# Reading side-chain swaps in a minibinder

The target is ADP-ribosylation factor-like protein 16 from Trypanosoma.

Target sequence: MKNSLIVYVLGPSGSGKTNLLRQLSCMCENGTLQARPIHDAPTQGQEVHSLVIKAPQQKALPRTVELREVGGELASLWERFIRSWQNSIKDKDGAQPALIYLVDALSPHLLPMASVMFSILKGSGGACRDWPTVVLLNKALAKNAMTEEELGFFLPVETCKNTQLFAVDSWNGLGLGDVMKWLISVAFSD

Starting binder sequence: MERTYHMPPEDYYTWRIFVAILAAQGMGVELVEETDEKAVYHLQIGRNRYRITLYKNGKAILKPL

All structures here are computed models of binder and target together, and all binding outcomes are predictions drawn from them, not measurements.

## Around the target's Pro108 and His109

Problem. Determine whether swapping the binder's methionine 7 to histidine retains, exceeds, or falls short of the predicted binding of the starting design.

Solution. It retains it. Met7, in a binder loop, rests against the target's His109, which histidine only grazes. The binder's Asp11 also loses His109, and its Trp15 loses both packing and a hydrogen bond with the target's Pro108. The contacts do not explain why these losses are tolerated. The starting design remains the running best.

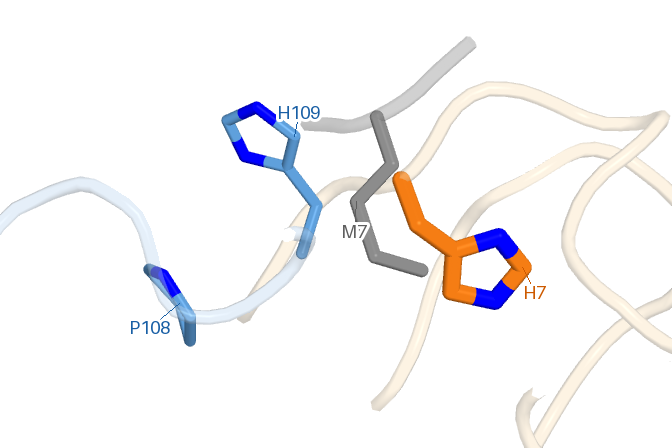
Methionine 7 to histidine, with the old side chain gray, the new one orange, and the target's Pro108 and His109 blue. These views use one predicted model apiece and draw its polar contacts as dashes; the text counts only contacts that most of the models share.

Problem. Does aspartate 11 to serine compromise binding relative to the running best?

Solution. No, it is a large predicted improvement. Asp11, on the binder's helix, lies against the target's His109, while the smaller serine hardly reaches it. Since no contact is gained, the benefit may come from removing a carboxylate that is costly to shield from water. Ser11 is carried forward.

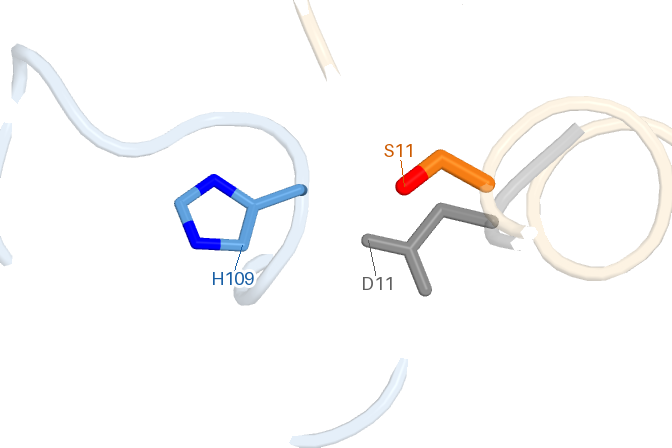
Aspartate 11 to serine, beside the target's His109.

Problem. Where does a mutant with proline 8 to asparagine, phenylalanine 18 to leucine and leucine 22 to isoleucine stand relative to the running best?

Solution. Level with it in predicted binding. Asn8 gives up the binder loop's proline contact with the target's His109. On the helix, Leu18 keeps the target's Pro112 and Phe154 but loses Ser115, while Ile22 reaches the target's Phe153 as well as Phe154. Both helix positions stay hydrophobic, which may be enough for this nonpolar patch. None of the swaps is kept.

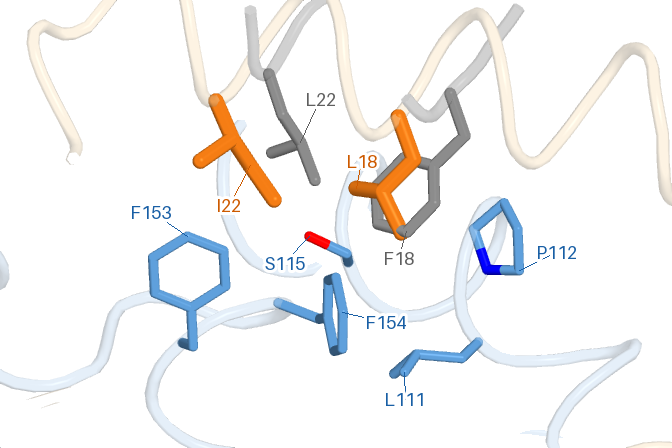
Phenylalanine 18 to leucine and leucine 22 to isoleucine, with the target's Pro112, Ser115, Phe153 and Phe154.

Problem. Does methionine 7 to tyrosine confer improved recognition of the target?

Solution. No, predicted recognition worsens sharply. In the running best, Met7 touches both Pro108 and His109 of the target. Tyrosine keeps only His109, and the binder's Leu62 comes away from the target's Glu150. A ring this large may fit poorly where flexible methionine can bend into place. Met7 stays.

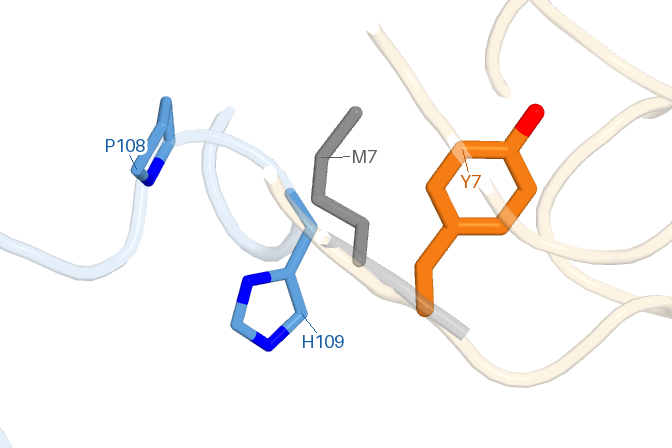
Methionine 7 to tyrosine, beside the target's Pro108 and His109.

Problem. Could alanine 60 to methionine give the binder a tighter hold on the target?

Solution. Yes, a tighter hold is predicted. Ala60, on the binder's fifth strand, makes no lasting contact, whereas methionine reaches the target's Pro108. The binder's Tyr50 also gains packing and a hydrogen bond with the target's Glu150. A longer nonpolar side chain plausibly fills space beside the proline ring. Met60 joins the running best.

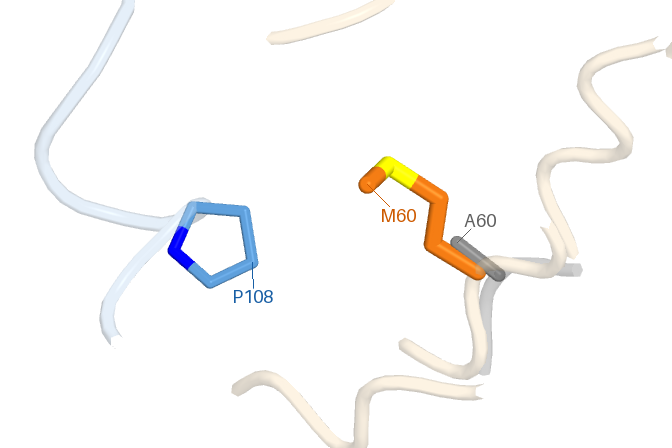
Alanine 60 to methionine, beside the target's Pro108.

## The binder's helix and the target's Pro112

Problem. Is the mutant with arginine 3 to lysine, phenylalanine 18 to tryptophan and leucine 62 to glycine a stronger binder?

Solution. No, it is predicted to be far weaker, and it docks differently. The binder's Arg3 has a salt bridge to the target's Glu150, a hydrogen bond to its Ala145 backbone and contact with its Asn144; Lys3 lies against the target's Leu110 instead. Trp18 leaves the target's Pro112, Ser115 and Phe154 for Pro156, and Gly62 loses the target's Glu150. Three anchoring positions change together, so no single swap can be blamed, and all are dropped.

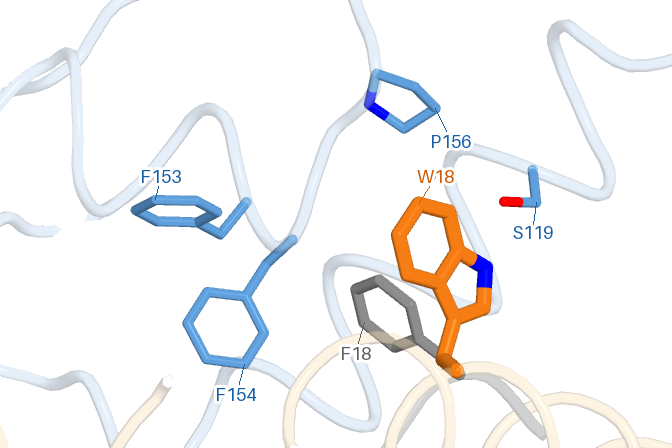
Phenylalanine 18 to tryptophan, with the old binder laid onto the new pose near the target's Ser119, Phe153, Phe154 and Pro156.

Problem. Determine whether the mutant with threonine 4 to lysine, methionine 7 to isoleucine and phenylalanine 18 to arginine retains, exceeds, or falls short of the binding of the running best.

Solution. It is predicted to fall far short. The model cannot place this mutant reliably, so its contacts are unknown. In the running best, Thr4 only brushes the target's Asn144, Met7 covers its Pro108 and His109, and Phe18 occupies a largely nonpolar patch. Putting charged arginine in that patch is a plausible cause, though the other swaps may contribute. The running best stands.

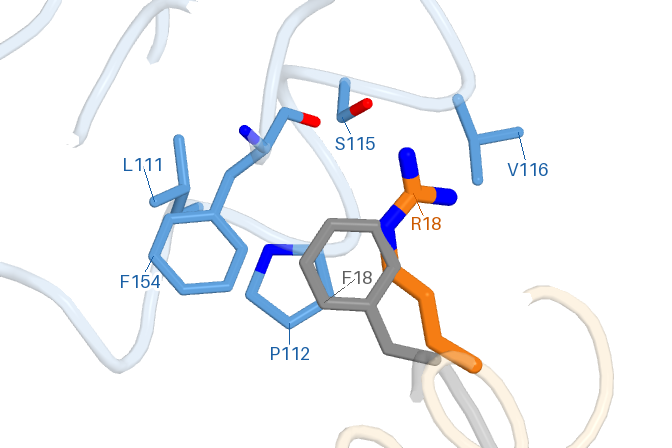
Phenylalanine 18 to arginine, with the mutant laid onto the earlier pose near the target's Pro112, Ser115, Val116 and Phe154.

Problem. Do phenylalanine 18 to serine, glycine 46 to alanine and leucine 62 to asparagine together compromise binding?

Solution. Yes, they severely compromise predicted binding. The binder shifts, and Ser18 meets the target's Pro112 and Met113 without reaching Phe154. Asn62 hydrogen-bonds to the target's Glu150 in place of leucine's packing, and Ala46 makes no lasting contact. The binder's Arg3, Thr14 and Trp15 lose contacts, while its Val19, Ile21 and Leu22 gain others. Losing hydrophobic bulk at binder positions 18 and 62 probably unseats the interface. The mutant is set aside.

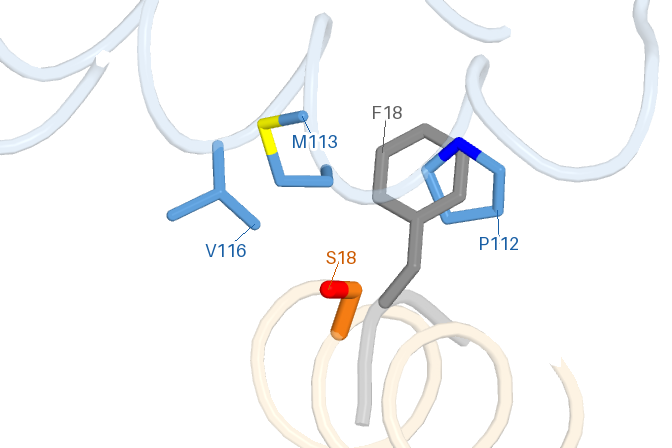
Phenylalanine 18 to serine, with the old binder laid onto the new pose near the target's Pro112, Met113 and Val116.

## The binder's strands and the target's Glu149 and Glu150

Problem. Where does the asparagine 48 to arginine mutant stand relative to the running best?

Solution. The prediction puts them level. Asn48, on the binder's fourth strand, skims the target's Glu149. Arginine could in principle pair with that acid, but it forms no persistent contact in the model. The swap is not kept.

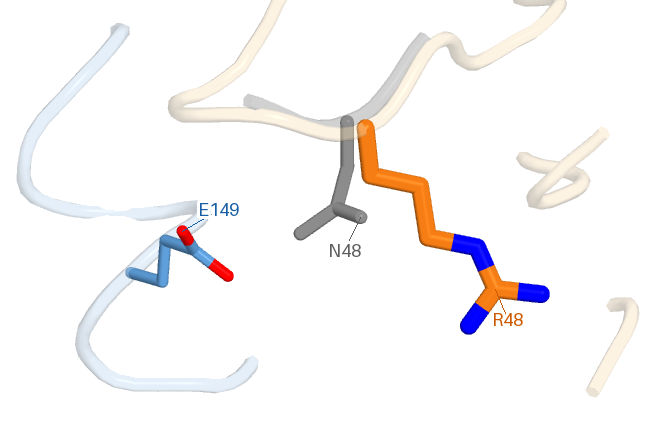
Asparagine 48 to arginine, near the target's Glu149.

Problem. Does glutamate 34 to aspartate confer improved recognition of the target?

Solution. No; predicted recognition is essentially unaffected. Neither side chain engages the target from this spot on the binder's second strand, and the charge is conserved. Glu34 stays.

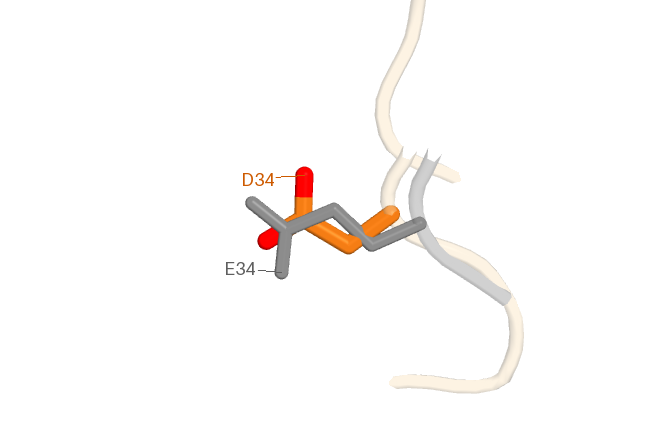
Glutamate 34 to aspartate, with no target residue close enough to draw.

Problem. Could arginine 3 to glutamine, valine 29 to leucine and glycine 46 to proline give the binder a tighter hold?

Solution. No, the predicted hold is looser. Gln3, on the binder's first strand, still touches the target's Glu150, but lacks arginine's salt bridge to it and hydrogen bond to the target's Ala145 backbone. Leu29 loses valine's contact with the target's Phe153, and Pro46, in a binder loop, finds no partner. The binder's Tyr5 and Tyr50 form new hydrogen bonds, but its Trp15 and Leu22 lose packing. The missing charge pair is a likely contributor, although it is not tested alone. All three swaps are dropped.

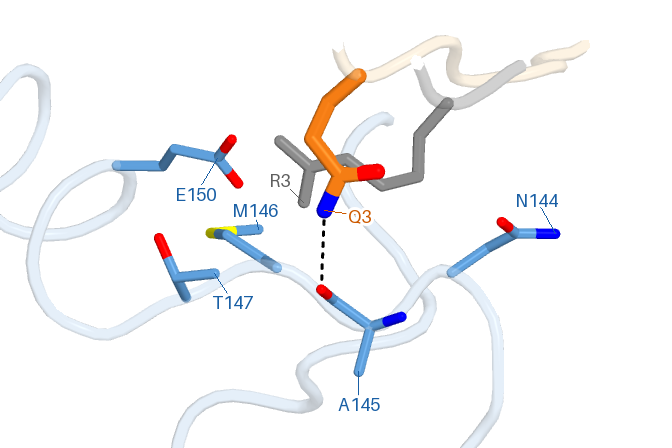
Arginine 3 to glutamine, with the target's Asn144, Ala145, Thr147 and Glu150.

Problem. Is the tyrosine 50 to arginine mutant a stronger binder?

Solution. No, it is expected to bind about as well. Tyr50, on the binder's fourth strand, leans on the target's Glu150 and hydrogen-bonds to it. Arginine keeps the packing and forms salt bridges to the target's Glu149 and Glu150. Surface charge pairs compete with water, which may explain the even trade. Tyr50 stays.

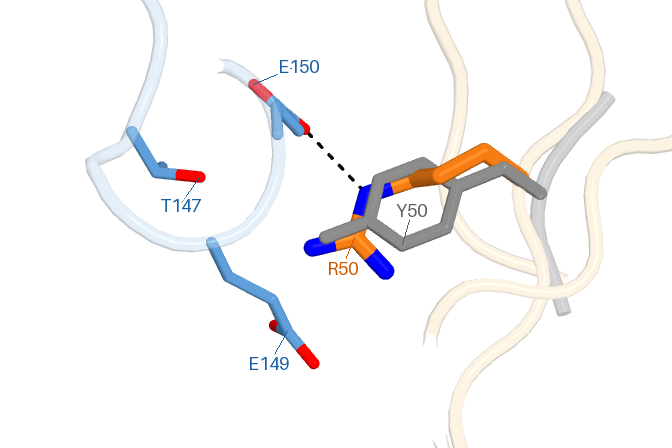
Tyrosine 50 to arginine, with the target's Thr147, Glu149 and Glu150.

## The target's Phe153 and Phe154, and the interface rim

Problem. Determine whether isoleucine 52 to methionine retains, exceeds, or falls short of the binding of the running best.

Solution. It retains the predicted binding. Ile52, on the binder's fourth strand, scarcely reaches the target's Phe154, while methionine settles against the ring. The cost of ordering a more flexible side chain may cancel that gain. Ile52 stays.

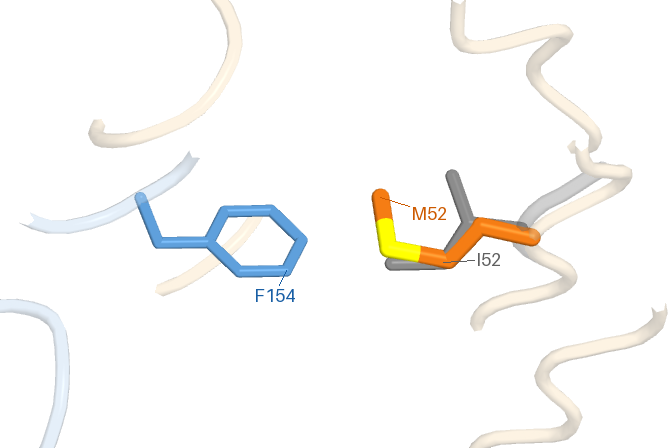
Isoleucine 52 to methionine, beside the target's Phe154.

Problem. Do methionine 1 to serine, isoleucine 45 to lysine and asparagine 48 to glutamate together compromise binding?

Solution. No, they are a predicted improvement. Ile45, on the binder's third strand, lies against the target's Glu149, Glu150 and Phe153. Lysine keeps Phe153 and hydrogen-bonds to the target's backbone at Gly152 and Phe153; its hydrocarbon stem suits a ring, and its amine suits carbonyl oxygens. The binder's Glu48 also meets Phe153, while its residue 1 makes no lasting contact in either form. Elsewhere, the binder's Arg3 and Tyr5 trade the target's Asn144 for other residues of that loop. No swap can be credited alone, and all three are carried forward.

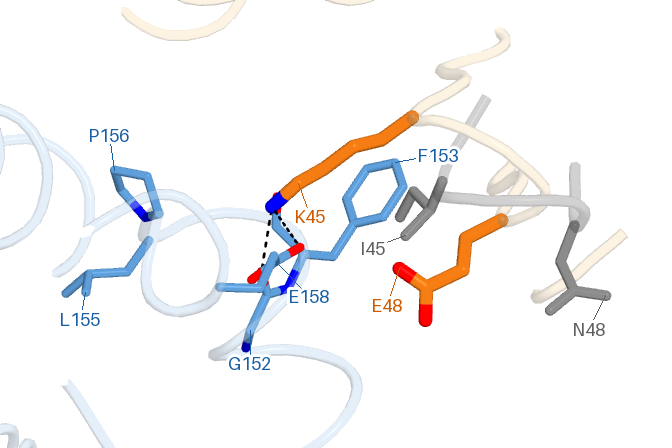
Isoleucine 45 to lysine and asparagine 48 to glutamate, with the old binder laid onto the new pose near the target's Gly152, Phe153 and Leu155.

Problem. Where does a mutant with histidine 6 to asparagine, valine 32 to leucine and methionine 60 to leucine stand relative to the running best?

Solution. Level with it, by prediction. Binder positions 6 and 32 do not engage the target before or after. Met60 only grazes the target's Pro108 in the current running best, and leucine does likewise, suggesting that either nonpolar side chain serves. None of the swaps is kept.

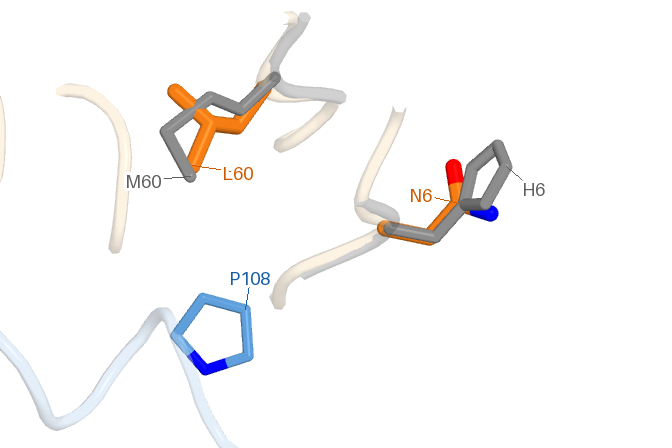
Methionine 60 to leucine and histidine 6 to asparagine, with the target's Pro108.

Problem. Does leucine 43 to valine confer improved recognition of the target?

Solution. No; modelled recognition is about the same. Leu43, on the binder's third strand, spans the target's Phe153 and Phe154, and the shorter valine reaches only Phe153. The binder's Ile52 picks up Phe154, perhaps compensating. Leu43 stays.

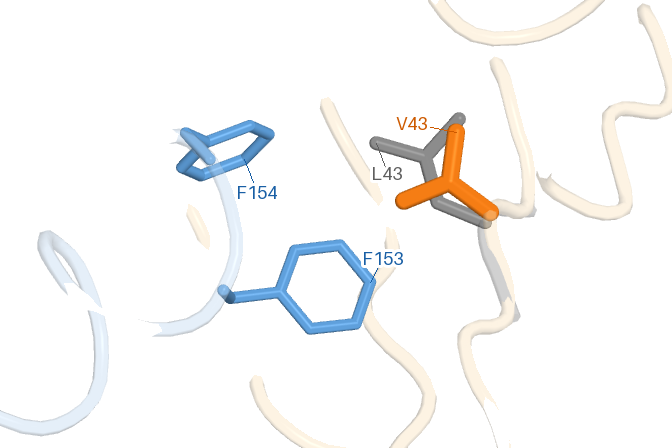
Leucine 43 to valine, beside the target's Phe153 and Phe154.

Problem. Could serine 11 to arginine give the binder a tighter hold on the target?

Solution. No, the predicted hold stays similar. Arginine lies against the target's His109, which serine hardly touches. Since a large residue is tolerated here, aspartate's drawback seems more likely to be its negative charge than its size. Ser11 stays.

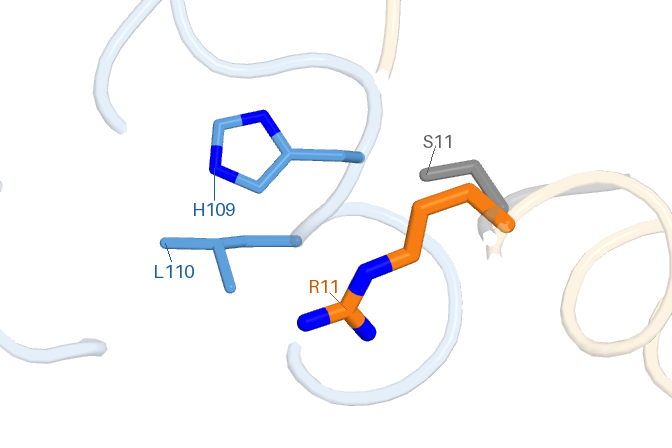
Serine 11 to arginine, with the target's His109 and Leu110.

Problem. Is the glutamine 44 to arginine mutant a stronger binder?

Solution. No, it is predicted to bind about as well. From the binder's third strand, either side chain merely brushes the target's Phe153, and the added charge finds no partner on the target. Gln44 stays.

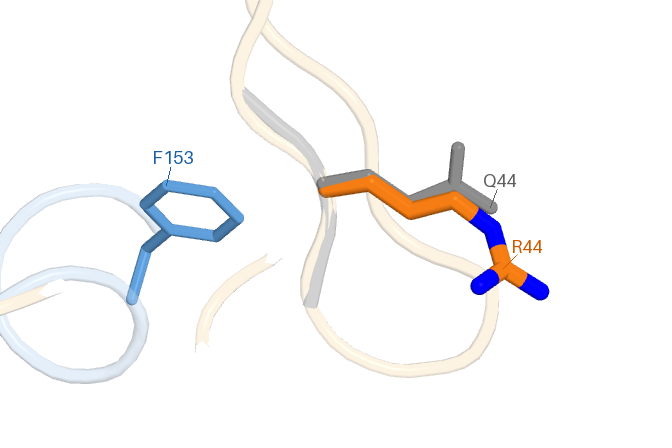
Glutamine 44 to arginine, near the target's Phe153.

## The whole interface

The overall best design carries methionine 1 to serine, aspartate 11 to serine, isoleucine 45 to lysine, asparagine 48 to glutamate and alanine 60 to methionine. It is predicted to bind far better than the start, and its interface is modelled with confidence.

Final binder sequence: SERTYHMPPESYYTWRIFVAILAAQGMGVELVEETDEKAVYHLQKGRERYRITLYKNGKMILKPL

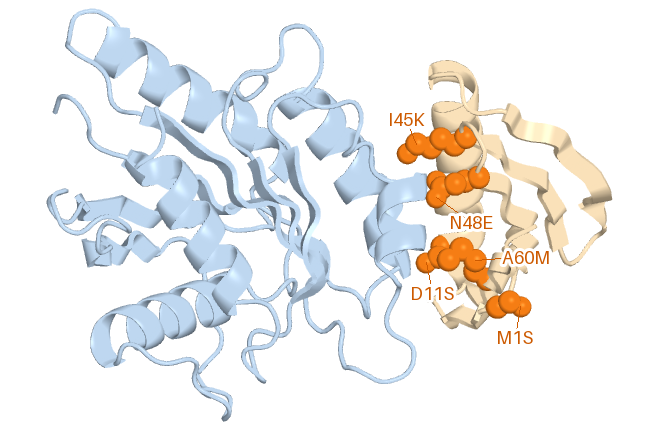
The final complex, with the target pale blue, the binder pale orange, and side chains that differ from the start as orange spheres.

The predictions favor a hydrophobic center, with the binder's Trp15 and Phe18 against the target's Pro112 and Phe154, and its Leu22, Met27, Leu43 and Leu62 around the target's Phe153 and Phe154. Near the target's Pro108 and His109, they favor methionine over tyrosine at binder position 7, serine or arginine over aspartate at 11, and methionine or leucine at 60.

Around that center, they favor polar anchors: the binder's Arg3 paired with the target's Glu150, tyrosine or arginine at binder position 50, and the binder's Lys45, accompanied by Glu48, reaching the target's backbone at Gly152 and Phe153.

They disfavor mutants that replace the binder's Arg3 or Leu62, or put arginine, serine or tryptophan at its position 18, although each of those swaps appears only alongside others. An added contact or salt bridge does not by itself ensure better predicted binding.